# A nanobody against the KEOPS complex Pcc1-like subunit

The target is the KEOPS complex Pcc1-like subunit from Thermoprotei.

Target sequence: MYETKIIVKEIDERLIDTLYRSLLPEIMNPPNTKRSIAEIYRESDDITIIIRSKDLSSHRAALNTYLYLLNAVLSSINFLKSFHIDLDK

Starting nanobody, numbered sequentially along the chain: DVQLVESGGGLVQAGGSLRVSCAASGRTRNILLSGWFRQAPGKEREFVAAIVWAVGSTYYADSVKGRFTISRDSAKNTVYLQMNSLKPEDTAVYYCAATNTFRRLKVPIQEGYKYWGQGTQVTVSS

A model of the two together, with the target as the first chain:
């Protein structure tokens, strides 16, 4: 059994709904429920994702999926901030 | 730090309808999942329905599918259970539950829920 915790700390309130809408569909309907499962937990301004898998191959696939989803959301906000900074010039 | 209060229970004839409500107060913005469980005398508490707040997805026990509808009103921090086509077998104390965690396999399991109400009695007569 393999386990990884991903902790996203001090999340901007504006990101919360976007993170849930990106992550929850995968957690709710994972493509291989027998090999990997995940849960999501909120405490204050932190969100924790816990991934558990039966084998390393399934674990790496699941982890890559969640890291991809997180990067897409976090890069979108960073993109918007970068775009905003360029406009202020 | 989250308080849940149920209301709307009562006596209803078989085939009738009833809506129960669960109002949340306190640190409600951490709630990810809310649900309803019920317990008849001498039986274990069993899952009825759940709703995922952020996306609105719902889960139902097979025994209530097509008859019960769970919904939410985010402005009021309130979850509803509309119960239609009620049967004497639906007689129970109905408990509202909520949690700051989502794990798909724990949705129908009472240990997956951190906060609980005191319950409201629903009685369905023949």
């Amino acid at each position: 059994m393999y386990e990884t915790k991903i902790i996203v700390k001090e999340i901007d309130e504006r990101l919360i709904d976007t993170l849930y809408r990106s992550l929850l569909p995968e957690i709710m309907n994972p493509p291989n429920t027998k090999r990997s499962i995940a849960e999501i937990y909120r405490e204050s301004d932190d969100i924790t994702i816990i991934i558990r898998s039966k084998d390393l191959s399934s674990h790496r696939a699941a982890l890559n999926t969640y890291l991809y989803l997180l990067n897409a959301v976090l890069s979108s906000i960073n993109f918007l901030k970068s775009f905003h900074i360029d406009l202020d010039k | 730090d989250v308080q849940l209060v149920e209301s709307g229970g009562g006596l209803v004839q078989a085939g009738g309808s009833l809506r129960v409500s669960c109002a949340a107060s306190g640190r409600t913005r951490n709630i990810l999942l809310s649900g309803w469980f019920r317990q008849a005398p001498g039986k274990e508490r069993e899952f009825v329905a759940a709703i995922v707040w952020a996306v609105g997805s719902t889960y139902y026990a097979d025994s209530v599918k097509g008859r019960f509808t769970i919904s939410r009103d985010s402005a009021k921090n309130t979850v509803y259970l509309q119960m239609n086509s009620l049967k004497p077998e639906d007689t129970a104390v109905y408990y509202c539950a909520a949690t700051n965690t989502f794990r798909r396999l724990k949705v129908p399991i009472q240990e997956g829920y951190k906060y609980w109400g005191q319950g409201t009695q629903v009685t369905v007569s023949s």

All structures and binding effects described here are computational predictions, not measurements.

## CDR3 and the contact with target Y20

With L105->N in CDR3, the predicted affinity of the binder for the target rises. Neither the leucine nor the asparagine holds a steady contact with the target. Binder A54, in CDR2, gains a backbone hydrogen bond to target R21, but nothing at position 105 itself explains the gain. This variant becomes the parent, the design on which further substitutions are made.

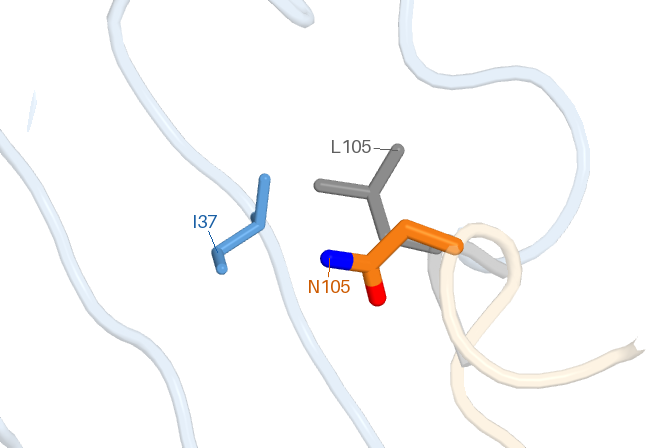
L105->N and target I37, with the old side chain in gray, the new one in orange and the target in blue. The close-ups each come from a single predicted structure, whose polar contacts are dashed; the text follows the consensus of the predictions, so the two can differ.

For L32->N in CDR1, predicted binding suffers badly. The parent's leucine rests against target Y20 and I40, whereas the asparagine variant cannot be placed on the target with any certainty. A small polar amide is probably a poor replacement for a hydrocarbon on this hydrophobic patch. The parent keeps L32.

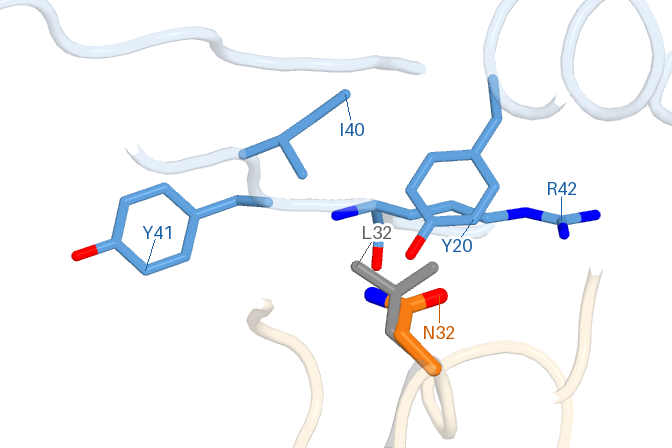
L32->N, shown with target Y20, I40, Y41 and R42.

Swapping in T101->G in CDR3 is predicted to make the nanobody a stronger binder. Threonine lies against target Y41, while glycine only grazes target I40 and Y41. Elsewhere, binder L32 picks up target L24, and binder A54 loses its hydrogen bond to target R21. Removing a branched side chain may let the loop settle more comfortably. G101 joins N105 in the parent.

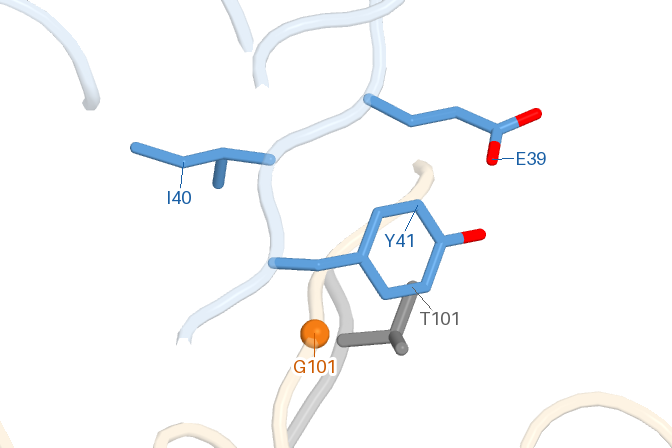
T101->G, shown with target E39, I40 and Y41.

## Around the target strand from I40 to E43

The R29->H variant's predicted affinity is about the same as the parent's. In CDR1, the arginine forms salt bridges with target E13 and D45, but it also sits near the positive charge of target R42. Histidine gives up both bridges, keeps the backbone hydrogen bond to R42 and leans against that residue. Reduced repulsion and the new packing may offset the lost charge pairs. R29 stays.

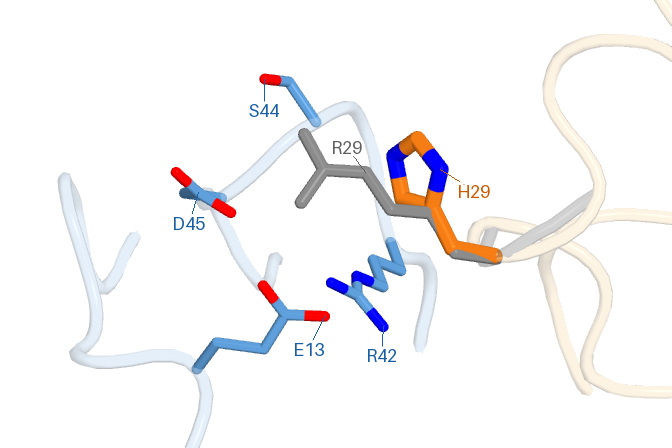
R29->H among target E13, R42, S44 and D45.

With N100->I in CDR3, computed affinity falls sharply. Asparagine makes two hydrogen bonds to the backbone of target R42, one from its own backbone and one from its side chain. Isoleucine retains the first and contacts target E43, but has no polar group to supply the second. That missing bond is a likely cause of the drop, and N100 is retained.

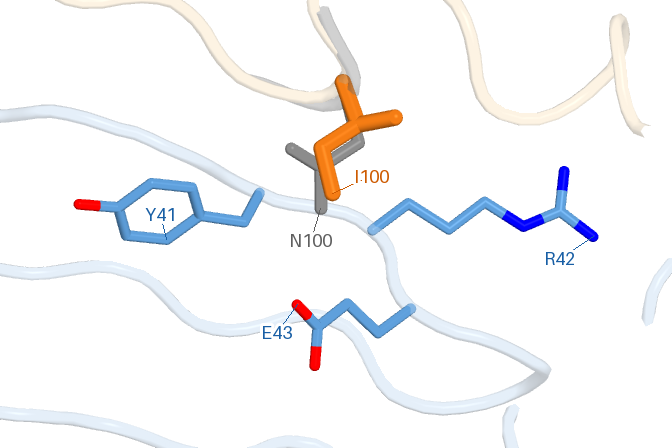
N100->I, shown with target Y41, R42 and E43.

In the case of F102->V, also in CDR3, modelled binding suffers. Phenylalanine reaches I27 and M28 on the target helix, while valine contacts target L24 instead. Both pair backbone to backbone with target I40. Other contacts shift too: binder L32 and V55 leave target L24 for I40 and R21 respectively, and binder R104 meets target M28. Valine seems too small to fill the space the ring occupies, and the parent keeps F102.

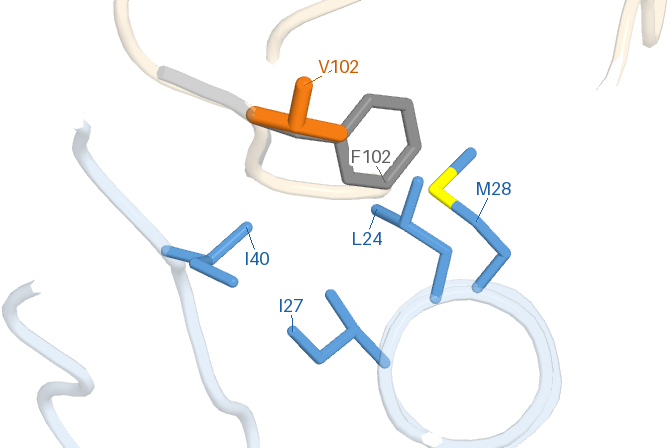
F102->V, shown with target L24, I27, M28 and I40.

Swapping in L32->Y is expected to leave the nanobody a much weaker binder. Leucine sits against target Y20 and L24. Tyrosine keeps Y20 but trades L24 for packing and a hydrogen bond with target R42. The CDR2 contacts rearrange along the target helix, and binder F102 loses target I27. The larger ring appears to disturb its neighbours by more than a new hydrogen bond can repay. The substitution is dropped.

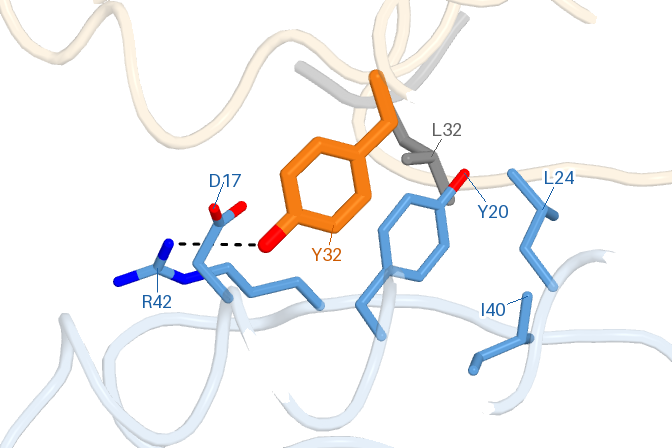
L32->Y, shown with target D17, Y20, L24, I40 and R42.

Compared with the parent, the K114->R variant has much the same predicted affinity. This CDR3 lysine makes only glancing contact with target E43, and arginine forms a salt bridge with it. The bridge brings no clear benefit, perhaps because water competes well for charged groups at a protein surface. K114 remains.

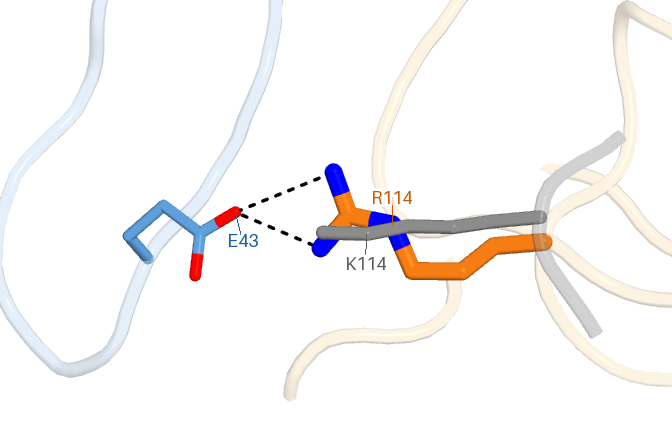
K114->R beside target E43.

With R29->Y, computed affinity stays roughly where it was. The salt bridges to target E13 and D45 disappear, the backbone hydrogen bond to target R42 persists, and the ring lies against target R42 and S44. As with histidine, an aromatic side chain seems able to make up for the lost charge pairs. The parent is unchanged.

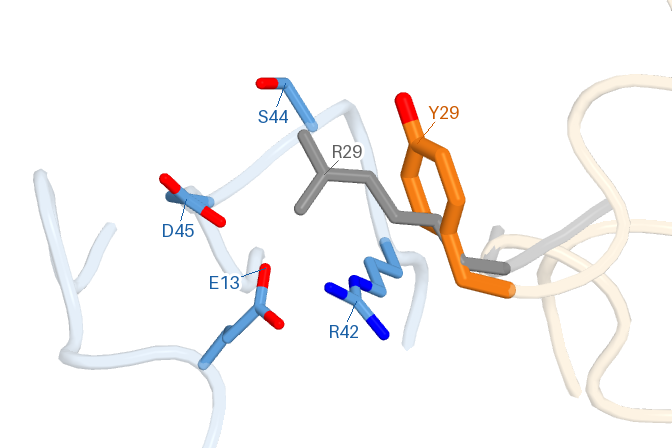
R29->Y among target E13, R42, S44 and D45.

As for R29->Q, predicted binding suffers. Glutamine also loses both salt bridges while keeping the backbone hydrogen bond and touching target R42. In addition, binder A54 loses target Y20 and binder V55 loses target L24. Glutamine's own contacts match those of histidine, so they do not explain the difference, although an amide may pack against arginine less favourably than a ring does. R29 is kept.

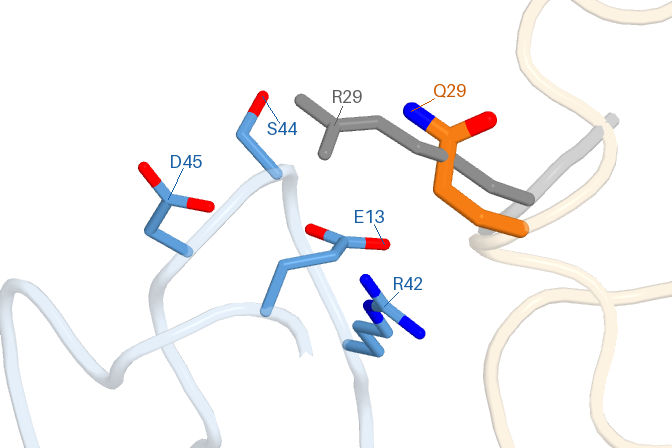
R29->Q among target E13, R42, S44 and D45.

Swapping in G101->P is predicted to make the nanobody a far weaker binder. Glycine lightly brushes target I40 and Y41, but the proline variant docks in a different pose, with the proline against target S75 and S76. Proline restricts the backbone, and here it falls between binder N100 and F102, both of which hydrogen bond to the target strand in the parent. It probably prevents the shape this pairing needs. G101 stays.

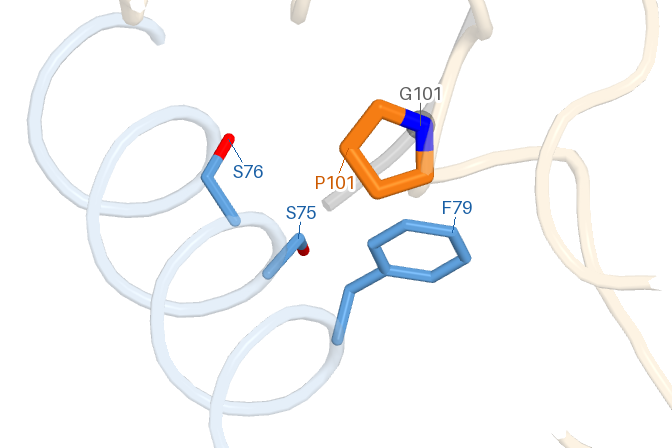
G101->P with target S75, S76 and F79, the parent being overlaid on the variant's pose.

## The target helix from Y20 to M28

The L32->N variant, now made on a parent carrying G101, has a far lower predicted affinity than that parent. Leucine contacts target Y20 and L24, while asparagine touches and hydrogen bonds to Y20 alone. Binder N30 gains contacts with target E43, and binder V52 with target M28. However, binder R29 loses its backbone bond to target R42, and binder A54 and V55 lose contacts on the helix. A polar bond apparently cannot replace leucine's hydrophobic fit, and L32 remains.

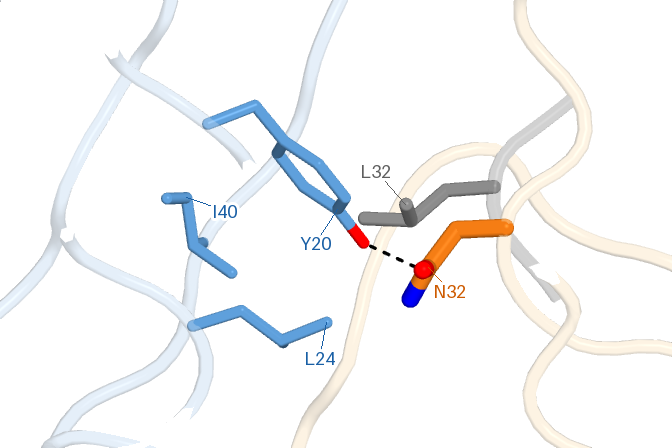
L32->N, shown with target Y20, L24 and I40.

With V55->M in CDR2, modelled affinity falls. Valine rests on target L24 and M28, one helical turn apart, whereas methionine contacts target P25. Binder L32 also loses target L24 and binder A54 loses target Y20, although binder R27 gains a hydrogen bond to target S44. The longer side chain may keep the loops from sitting closely on the helix. The parent keeps V55.

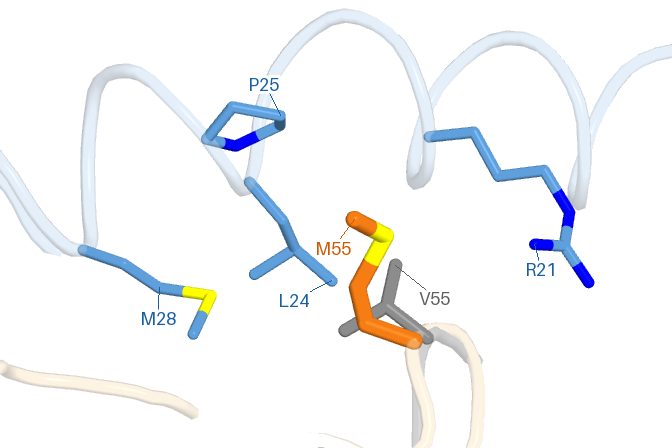
V55->M, shown with target R21, L24, P25 and M28.

## The strand from target I37 and the adjoining helix face

For R103->N in CDR3, predicted binding improves. Arginine lies against target E39 and forms a salt bridge with it, but also comes close to the positive charge of target R52. Asparagine keeps the E39 contact and hydrogen bonds to it, so relief of repulsion is a plausible reason for the gain. Binder V55 also picks up target R21, and binder R104 picks up target P30. N103 is carried forward with G101 and N105.

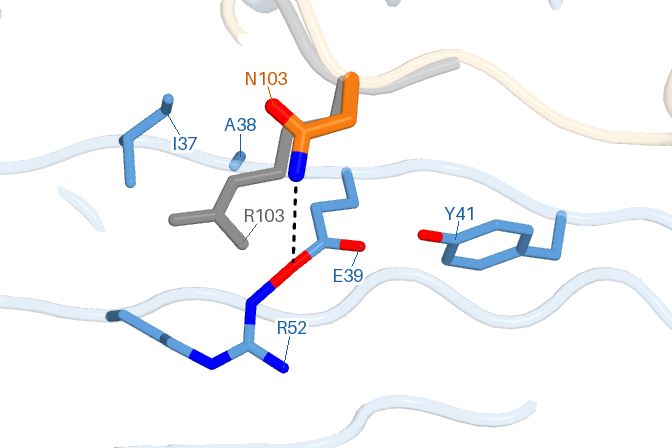
R103->N, shown with target I37, A38, E39, Y41 and R52.

Swapping in N105->I is expected to leave the nanobody a weaker binder. Asparagine hardly reaches target I37, and isoleucine makes a fuller contact with it. Meanwhile the CDR1 contacts shift: binder R27 and N30 engage target E43, and N30 bonds to the backbone of target S44, but binder R29, N30 and L32 lose target E13, R42 and L24 respectively. The local hydrophobic contact may come at the cost of fit elsewhere. N105 is retained.

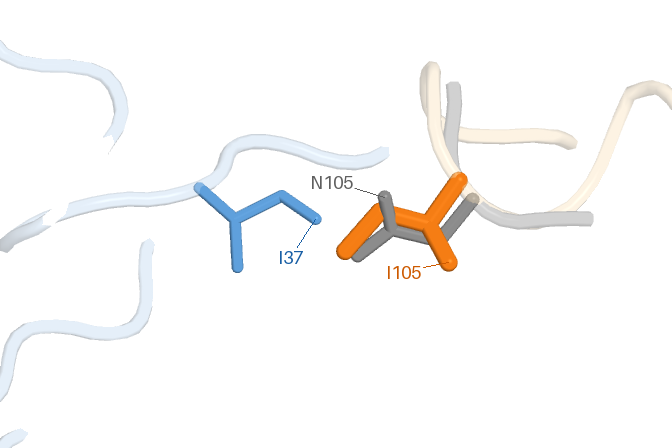
N105->I beside target I37.

The N100->D variant's computed affinity is lower than the parent's. Aspartate preserves the backbone pairing with target R42, but loses asparagine's further hydrogen bonds to the R42 backbone and to target E43. A salt bridge that binder K114 makes with E43 in this parent also goes. Aspartate resembles asparagine in shape, yet like isoleucine it lacks a side-chain donor, and its charge probably repels E43. N100 stays.

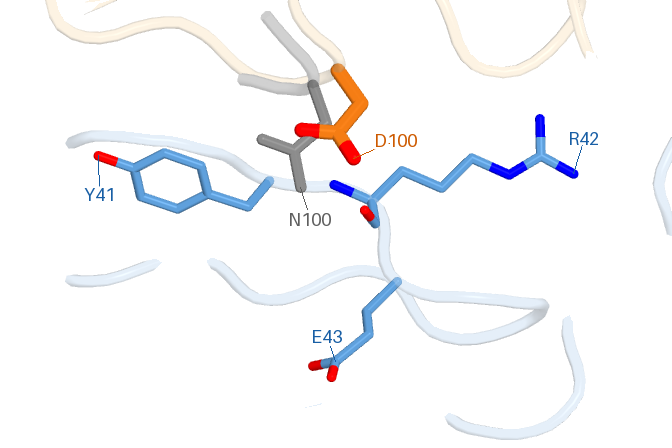
N100->D, shown with target Y41, R42 and E43.

With L32->Y, this time on the parent carrying N103, predicted affinity falls steeply. Tyrosine again keeps target Y20 and exchanges target L24 for R42, now without a hydrogen bond. Binder A54 gains packing against target R21, while binder N30, V55 and Y59 lose target R42, R21 and M28 respectively. The ring seems too bulky for this site in either background, and L32 is kept.

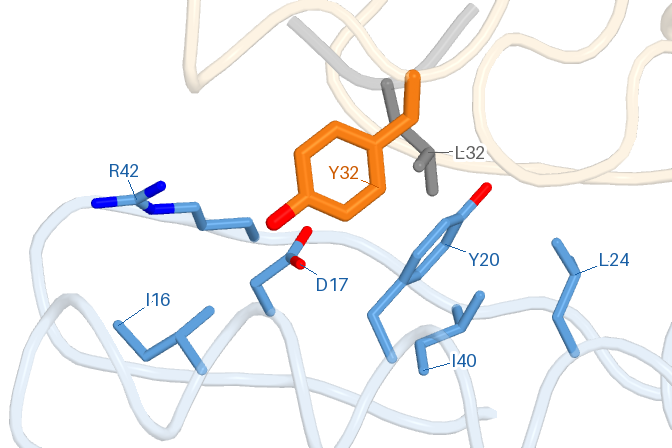
L32->Y, shown with target I16, D17, Y20, L24, I40 and R42.

## The interface as a whole

The best design carries T101->G/R103->N/L105->N. It is predicted to bind far better than the starting nanobody, and its interface is modelled with confidence.

Final sequence: DVQLVESGGGLVQAGGSLRVSCAASGRTRNILLSGWFRQAPGKEREFVAAIVWAVGSTYYADSVKGRFTISRDSAKNTVYLQMNSLKPEDTAVYYCAATNGFNRNKVPIQEGYKYWGQGTQVTVSS

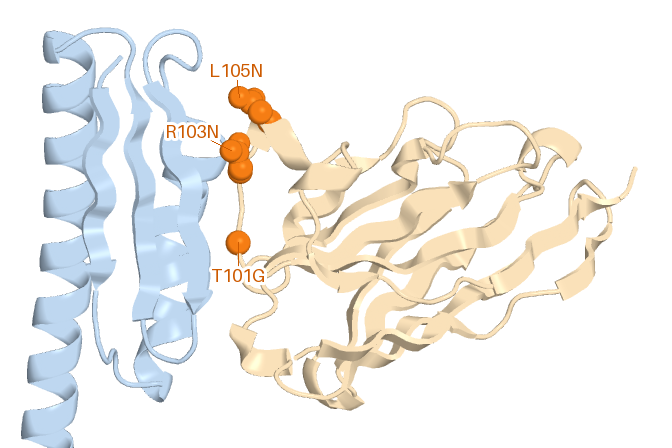
The final complex, with the target in pale blue, the binder in pale orange and the side chains that differ from the start as orange spheres.

The predictions favor a binder whose CDR3 pairs with the target strand, through backbone bonds from binder N100 to target R42 and from binder F102 to target I40. Position 100 does best with asparagine, probably as a neutral hydrogen bond donor. Position 101 prefers glycine to threonine and tolerates proline very poorly. At 103, a neutral amide that can bond to target E39 is favored over a positive charge near target R52. At 105, asparagine outperforms leucine and isoleucine, for reasons the contacts leave unclear.

On the target helix, the predictions favor hydrophobic side chains of closely matched size: binder L32 against Y20 and L24, binder V55 against R21 and L24, and the ring of binder F102 across L24, I27 and M28. Asparagine or tyrosine at 32 is especially costly, and methionine at 55 and valine at 102 are also best avoided.

Binder positions 29 and 114 allow more choice. Arginine, histidine and tyrosine serve about equally at 29, though glutamine does worse, and either lysine or arginine suits 114. An added salt bridge or hydrophobic contact does not by itself raise predicted affinity, so the safer substitutions are those that preserve both the strand pairing and the packing on the helix.